Scientist: This site on the DUF1488 domain-containing protein from Paraburkholderia sets a charged, polar loop beside a largely apolar helix face. How can one antibody Fv suit both?

The target is: MHRVFSHRNFEIHVKLTEASSGLYDATFRITGGDNAGVVDELGAETRLRNGPFTPERALQIAEEVGQVTIDAVIGEDAS

The starting Fv is: VH: QVQLVESGGGVVQPGRSLRLSCAASGFTFKNYAMHWVRQAPGKGLEWVAVISYDGSEKYYTDSVKGRFTISRDNSKNTLYLQMNTLRAEDTAVYYCARELHILGLGVSEGLLVWGKGTTVTVSS VL: DIQMTQSPSSLSASVGDRVTITCRASQSINLDLNWYQQKPGKAPKLLIYAADLLESGVPSRFSGSGSGTDFTLTISSLQPEDFATYYCQQDDSYPWTFGGGTKVEIK

Predicted starting complex, target first:
């Protein structure tokens, strides 16, 4: 299952992979924005720790972590 | 180009001190946790220490606790390892390394960026 | 501390062989396992992180699998440039720990 979230002109691409019945591991990758140098620091796919999760919980955590990551790279003043 | 360059290695007698430095360039140093990893001659890799991106948390391998201090100066893009009370078993190449992901907030990490290493020899 | 037991400690293989290296953790580390390649006189190079995620620029003949305590690095068709020492490493909890390494030599 794939979902895309938008945050501050970036996209958070989330992939869910079934780990056991009804529970998923989540990976995400951040793309987009007009800040090319910033994208290089954000571009690697990563996996959420402490999985697996329900699909709803996995998406919620991945979106929150992705948003915090983008905010850290851009800075609070640009939000 | 993303780069880490260690310095400060040398030959010292047991009980003496050394301070290692790691100069970072090509990435936003203040956003990454930083590590020291060492490798004794002919041996495997040993993780030594980590410091969080803001310097607020530090962890050490048991054999160096109380003797080594990891620190950083984000204004100078520099990581440090203060090594006190050096022992023969501290002899190794010391690498600084950067985590794959920014901040390390609830995600799996790897040590993506490595320096070339600096050699510390503790010998009487 | 989590002990990482890597096997074999060394192996000899021919170009084109499928190579399998295993790593066992003394307690569950979930998916928090990384694989590194190191050539003589060089710093380690990250190959795989989070058990099975391939680092950018690493050839697709490298793959990782496993979860919990048992993990495997596979090289599907060994190439001349793959002769090196390979290390597993857990990042589940501090202190982080490495396996003892596997030296892969040409037969």
């Amino acid at each position: 299952m794939h979902r895309v979230f938008s945050h501050r002109n970036f996209e958070i691409h989330v992939k869910l992979t079934e780990a056991s019945s009804g529970l998923y591991d989540a990976t995400f990758r951040i793309t987009g924005g007009d800040n090319a140098g910033v994208v290089d620091e954000l571009g690697a796919e990563t996996r959420l720790r402490n999985g697996p999760f329900t699909p709803e919980r996995a998406l919620q955590i991945a979106e929150e972590v992705g948003q915090v990551t983008i905010d850290a790279v851009i800075g609070e003043d640009a939000s | 180009q993303v780069q880490l360059v260690e310095s400060g290695g040398g030959v010292v007698q047991p009980g003496r001190s050394l301070r290692l430095s790691c100069a970072a360039s090509g990435f936003t140093f203040k956003n990454y946790a930083m590590h020291w990893v060492r490798q004794a001659p002919g041996k495997g890799l040993e993780w030594v220490a980590v410091i969080s991106y803001d310097g607020s948390e530090k962890y050490y391998t048991d054999s160096v606790k109380g003797r080594f201090t990891i620190s950083r100066d984000n204004s100078k893009n520099t990581l440090y390892l203060q090594m006190n009370t050096l022992r023969a078993e501290d002899t190794a190449v010391y690498y600084c390394a950067r985590e794959l992901h920014i901040l390390g907030l609830g995600v799996s990490e790897g040590l993506l960026v490595w320096g070339k290493g600096t050699t510390v020899t503790v010998s009487s | 501390d989590i002990q990482m037991t890597q096997s074999p400690s060394s192996l000899s293989a021919s170009v084109g062989d499928r190579v399998t290296i295993t790593c066992r953790a003394s307690q569950s580390i979930n998916l928090d396992l990384n694989w590194y390649q190191q050539k003589p006189g060089k710093a380690p190079k990250l190959l795989i992180y989070a058990a099975d995620l391939l680092e950018s620029g690493v050839p697709s003949r490298f793959s990782g699998s496993g979860s919990g305590t048992d993990f495997t690095l596979t090289i599907s068709s060994l190439q001349p440039e793959d002769f090196a020492t390979y290390y597993c490493q857990q990042d589940d909890s501090y202190p982080w720990t490495f396996g003892g390494g596997t030296k892969v030599e040409i037969k």

Colleague: Everything we say about binding comes from computed structures and outcomes, not measurements. Numbering is sequential along each chain, and each variant is compared with the reference, the best design so far.

Scientist: Light-chain Asp92, in CDR-L3, only grazes target Arg49. What does Asp92Thr do?

Colleague: It ranks better and becomes the reference. Thr92 hydrogen-bonds to target Asn50 through both backbone and side chain. That small polar fit probably outweighs the loss of light-chain Asp32's salt bridge to target Arg49 and heavy-chain Thr28's bonds to target Glu41.

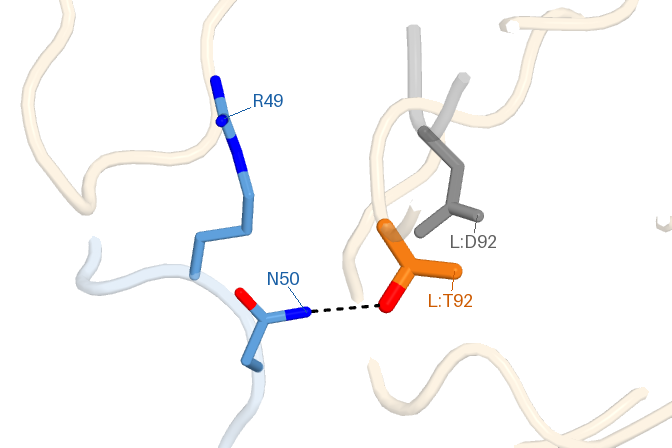
Light-chain Asp92Thr beside target Arg49 and Asn50, with the old side chain gray, the new one orange and target residues blue. Here and below, any dashes link polar atoms that lie close in one sampled model; only those that persist from model to model count as bonds in the text.

Scientist: Heavy-chain Tyr32, in CDR-H1, hydrogen-bonds to target Glu41. And Tyr32Thr?

Colleague: That scores below the reference. Threonine makes no lasting contact, probably because its hydroxyl cannot reach as far.

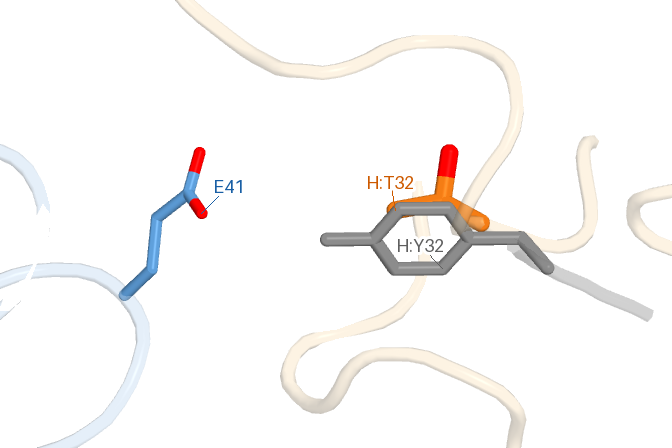
Heavy-chain Tyr32Thr near target Glu41.

Scientist: What about light-chain Asn30Ser/Asp52Ile/Leu53Ser? Asn30 hydrogen-bonds to target Asp25 and Gly51, Asp52 pairs with target Arg47, and Leu53 lies against target residues 45 to 47.

Colleague: It ranks far lower, with no reliable binding pose. Removing a charge partner and an apolar cover around Arg47 could explain that, but the edits cannot be separated.

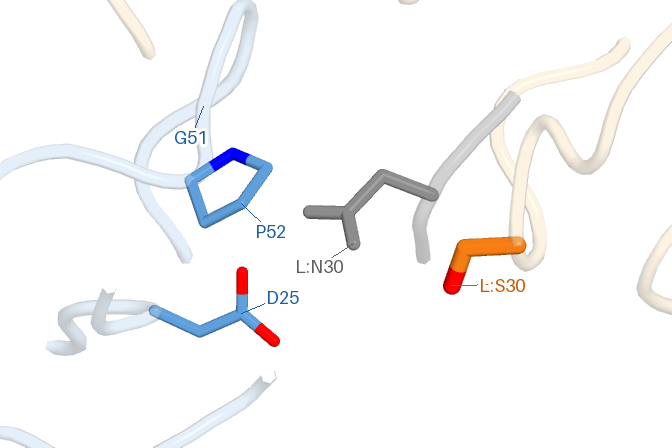
Light-chain Asn30Ser with target Asp25, Gly51 and Pro52.

Scientist: In CDR-H3, Ile102 and Leu103 rest on the target helix at Val68, Thr69 and Ala72, while light-chain Thr92 holds target Asn50. How does heavy-chain Ile102Ser/Leu103Glu with light-chain Thr92Tyr fare?

Colleague: The combination is predicted to be strongly deleterious, and its placement is uncertain. Polar and charged groups probably suit that apolar face poorly, though Tyr92 may contribute too.

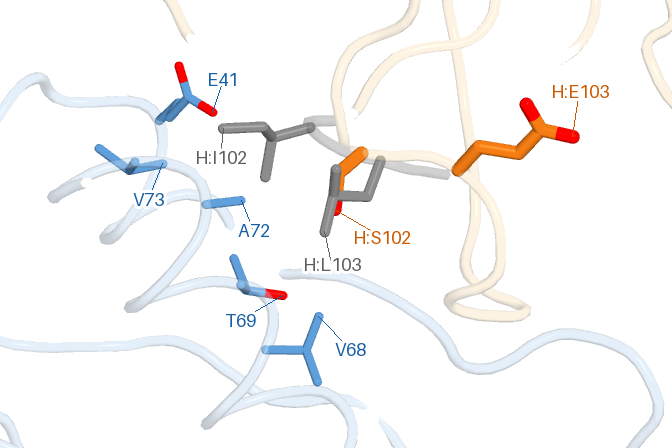
Heavy-chain Ile102Ser/Leu103Glu near target Val68, Thr69, Ala72 and Val73.

Scientist: Take heavy-chain Ile102Thr/Ser108Tyr with light-chain Tyr49His. Ile102 touches target Thr69 and Ala72, Ser108 pairs backbones with target Arg47, and framework Tyr49 hydrogen-bonds to target Glu45's backbone.

Colleague: This variant ranks worse. Tyr108 spreads across target residues 47 to 49 and His49 bonds to target Thr46 instead, while Thr102 only skims the helix. The added loop contact apparently fails to offset the losses.

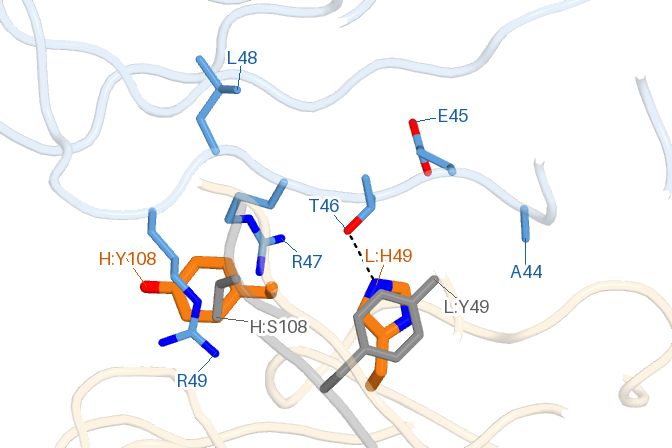
Heavy-chain Ser108Tyr and light-chain Tyr49His along target residues Ala44 to Arg49.

Scientist: And heavy-chain Ser108Asp with light-chain Leu31Glu/Tyr49Trp? Ser108 lies along target Arg47 and Arg49, Leu31 against target Asp25 and Arg47, and Tyr49 bonds to target Glu45.

Colleague: It scores far below the reference, and no convincing complex emerges. Glu31 might repel target Asp25, and tryptophan lacks tyrosine's hydroxyl, but neither effect is isolated.

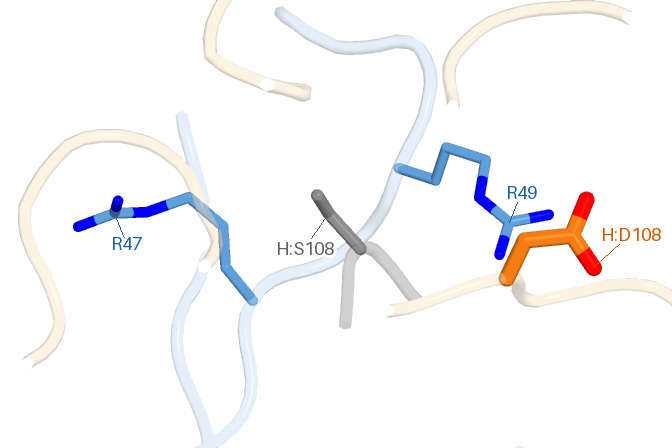
Heavy-chain Ser108Asp near target Arg47 and Arg49, with the variant laid onto the earlier design's pose.

Scientist: Heavy-chain Asn31 hydrogen-bonds to the backbone of target Ala72. What happens with Asn31Leu?

Colleague: It is predicted to be neutral, so the reference stays. Leucine leans on Ala72, seemingly trading a hydrogen bond for apolar contact of similar worth.

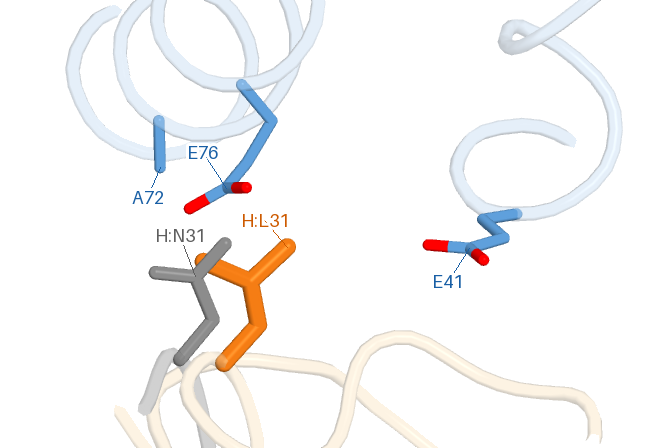
Heavy-chain Asn31Leu with target Glu41, Ala72 and Glu76.

Scientist: Consider heavy-chain Tyr32Thr/Ile102Tyr/Gly106Ala. Tyr32 bonds to target Glu41, Ile102 meets the helix, and Gly106 pairs backbones with target Arg49.

Colleague: That is computed to be highly unfavorable. Ala106 keeps the pairing and Thr32 again loses contact. Tyr102 takes over the bond to Glu41 and touches target Val73, but leaves Thr69 and Ala72, which may add to the cost of Thr32.

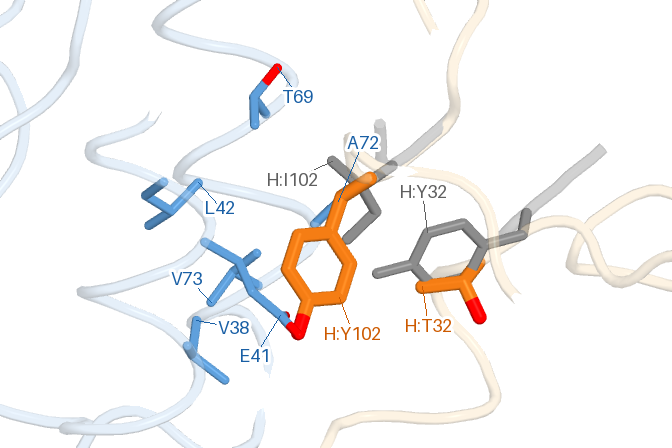
Heavy-chain Tyr32Thr/Ile102Tyr near target Glu41, Thr69, Ala72 and Val73.

Scientist: What of heavy-chain His101Arg/Ser108Tyr with light-chain Thr92Gln? His101 hydrogen-bonds to target Thr46, Ser108 to target Arg47's backbone, and Thr92 to target Asn50.

Colleague: It ranks much worse. Arg101 reaches target Gly43 and Ala44, and Tyr108 again covers the loop. The Asn50 bonds disappear, as do light-chain Asn30's contacts, so loosening that end of the site may be responsible.

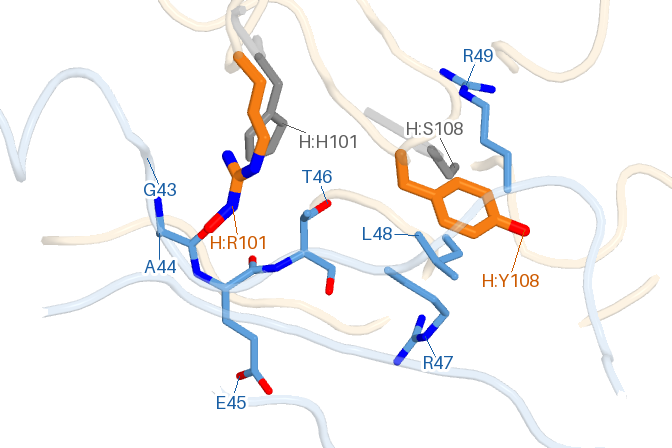
Heavy-chain His101Arg/Ser108Tyr along target residues Gly43 to Arg49.

Scientist: Suppose heavy-chain Asn31Leu/Gly110Ala joins light-chain Glu55Gln. Asn31 bonds to target Ala72, while Gly110 and Glu55 have no persistent target contact.

Colleague: Together they rank higher, and all three enter the reference. Leu31 just brushes Ala72 and the other two remain out of contact, but light-chain Asp32 and Asp91 regain salt bridges to target Arg49. Since Leu31 alone was neutral, an indirect effect of the others on loop shape or charge is plausible.

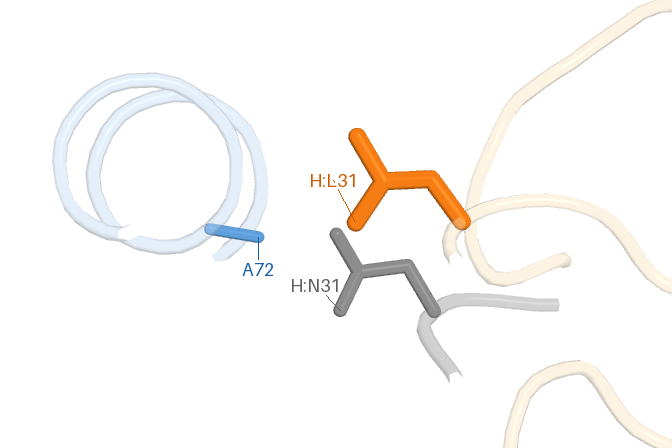
Heavy-chain Asn31Leu beside target Ala72.

Scientist: Heavy-chain Leu103 sits against target Ala72. How about Leu103Ile?

Colleague: The edit is predicted to be markedly deleterious. Isoleucine hardly reaches Ala72, and light-chain Leu31 and Leu53 lose some contact. Branching closer to the backbone probably spoils the fit, despite equal size.

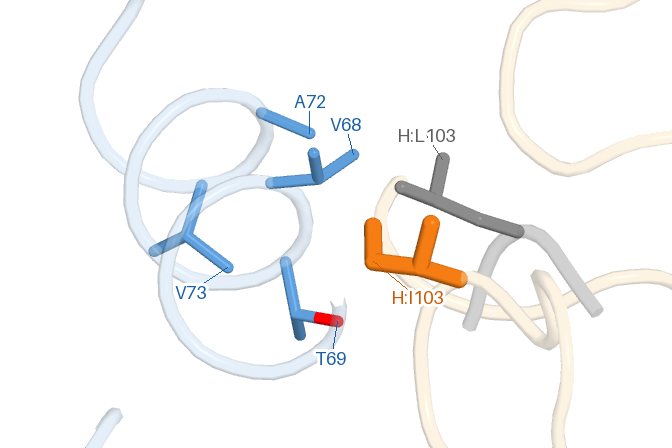
Heavy-chain Leu103Ile with target Val68, Thr69, Ala72 and Val73.

Scientist: Light-chain Tyr49 lies against target Glu45 and hydrogen-bonds to its backbone. What does Tyr49Phe do?

Colleague: It ranks far worse, without a dependable pose. Only the hydroxyl is removed, suggesting that its bond helps position the Fv.

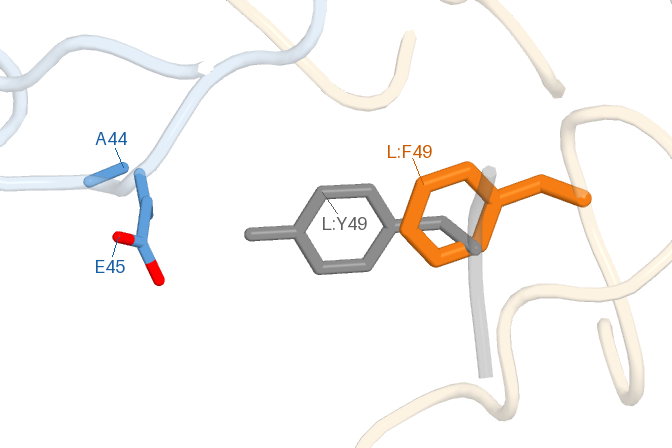
Light-chain Tyr49Phe near target Ala44 and Glu45.

Scientist: And light-chain Asp32Glu/Tyr49Phe/Asp91Tyr? Both aspartates form salt bridges with target Arg49, and Tyr49 holds target Glu45.

Colleague: This scores far below the reference. Glu32 keeps its bridge, Tyr91 retains a backbone bond to Arg49 but loses the charge pairing, and Phe49 scarcely meets Glu45. Phe49 could suffice to explain the drop, leaving the other edits hard to judge.

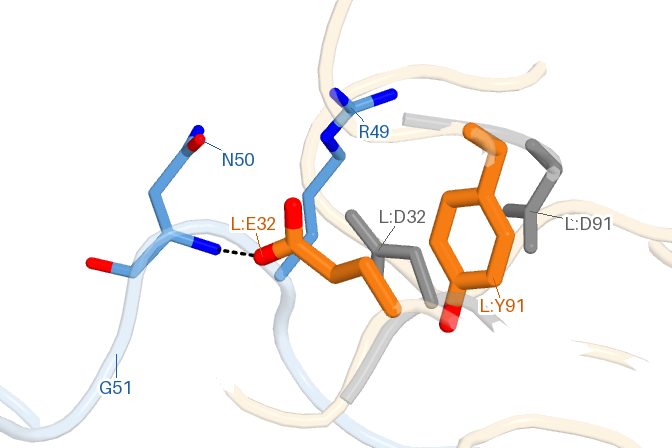
Light-chain Asp32Glu/Asp91Tyr with target Arg49, Asn50 and Gly51.

Scientist: Heavy-chain Gly106 pairs backbones with target Arg49. What about Gly106Ala alone?

Colleague: It ranks about level and is not carried forward. The pairing survives, so there seems to be room for a methyl group.

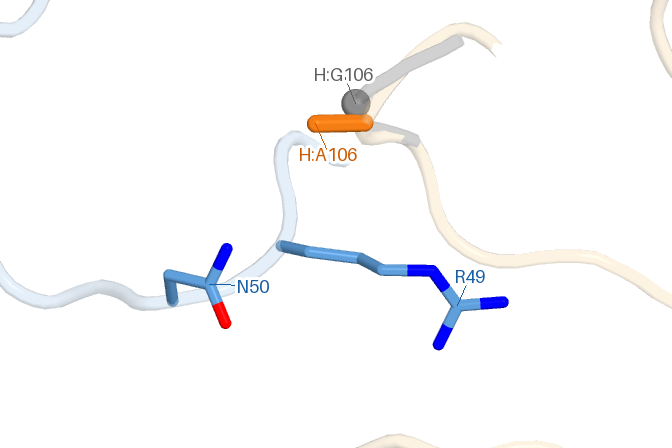
Heavy-chain Gly106Ala beside target Arg49 and Asn50.

Scientist: Take heavy-chain His101Tyr/Leu103His with light-chain Tyr49Lys. The original residues contact target Thr46, Ala72 and Glu45, respectively.

Colleague: That is computed to be unfavorable. Tyr101 nestles among target Phe28, Ala44, Thr46 and Thr69, and Lys49 keeps the bond to Glu45's backbone. However, His103 leaves the helix and Lys49 lacks the ring's packing, which may outweigh those gains.

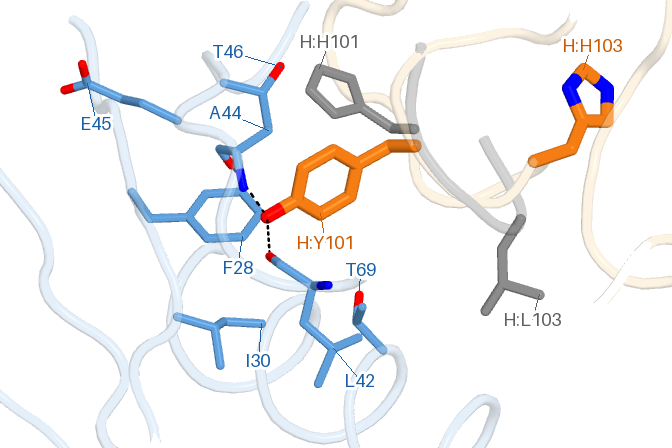
Heavy-chain His101Tyr/Leu103His near target Phe28, Leu42, Ala44, Thr46 and Thr69.

Scientist: Heavy-chain Leu31 lightly touches target Ala72. How does Leu31Phe compare?

Colleague: It ranks lower. Phenylalanine makes equally slight contact, so the contacts do not explain the decline.

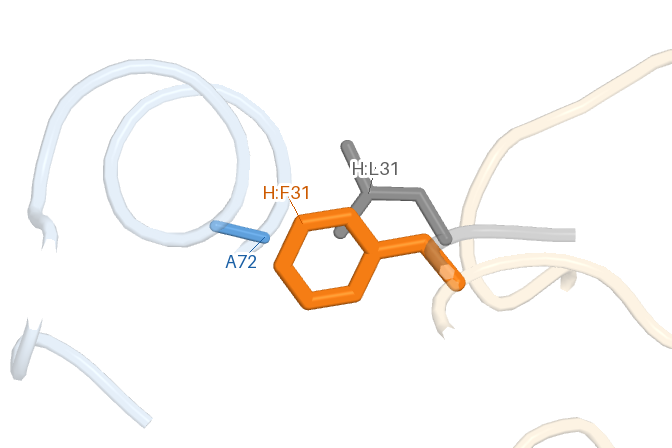
Heavy-chain Leu31Phe beside target Ala72.

Scientist: Which design is best overall?

Colleague: The one with heavy-chain Asn31Leu/Gly110Ala and light-chain Asp92Thr/Glu55Gln. It ranks far higher than the start, with a confidently predicted interface.

Its sequence is: VH: QVQLVESGGGVVQPGRSLRLSCAASGFTFKLYAMHWVRQAPGKGLEWVAVISYDGSEKYYTDSVKGRFTISRDNSKNTLYLQMNTLRAEDTAVYYCARELHILGLGVSEALLVWGKGTTVTVSS VL: DIQMTQSPSSLSASVGDRVTITCRASQSINLDLNWYQQKPGKAPKLLIYAADLLQSGVPSRFSGSGSGTDFTLTISSLQPEDFATYYCQQDTSYPWTFGGGTKVEIK

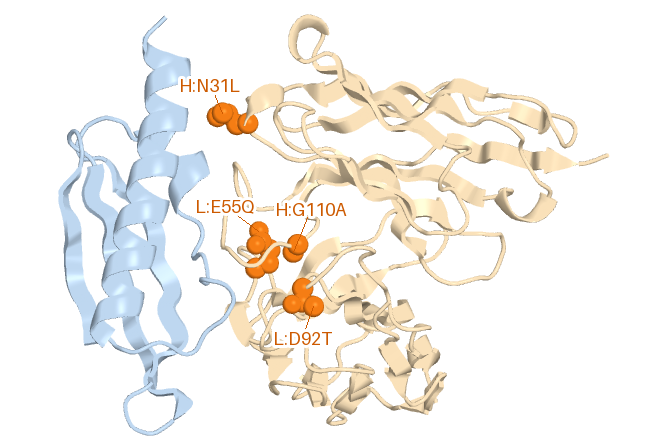
The whole final complex, with the target pale blue, the binder pale orange and side chains differing from the start as orange spheres.

Scientist: So what does this target want from a binder?

Colleague: Along the loop, the predictions favor backbone pairing from heavy-chain residues 106 to 108, with acidic partners at light-chain 32 and 91 for target Arg49 and at light-chain 52 for target Arg47. They favor tyrosine at light-chain 49 for target Glu45's backbone, and a small polar threonine at light-chain 92.

On the helix, they favor leucine at heavy-chain 103 and, on evidence only from combined edits, isoleucine at 102. Heavy-chain 31 accepts asparagine or leucine, and 106 glycine or alanine.

They argue against removing light-chain Tyr49's hydroxyl, shortening heavy-chain Tyr32, changing Leu103's branching or putting phenylalanine at heavy-chain 31. Less certainly, they disfavor polar groups against the helix and added bulk that comes at the expense of existing contacts.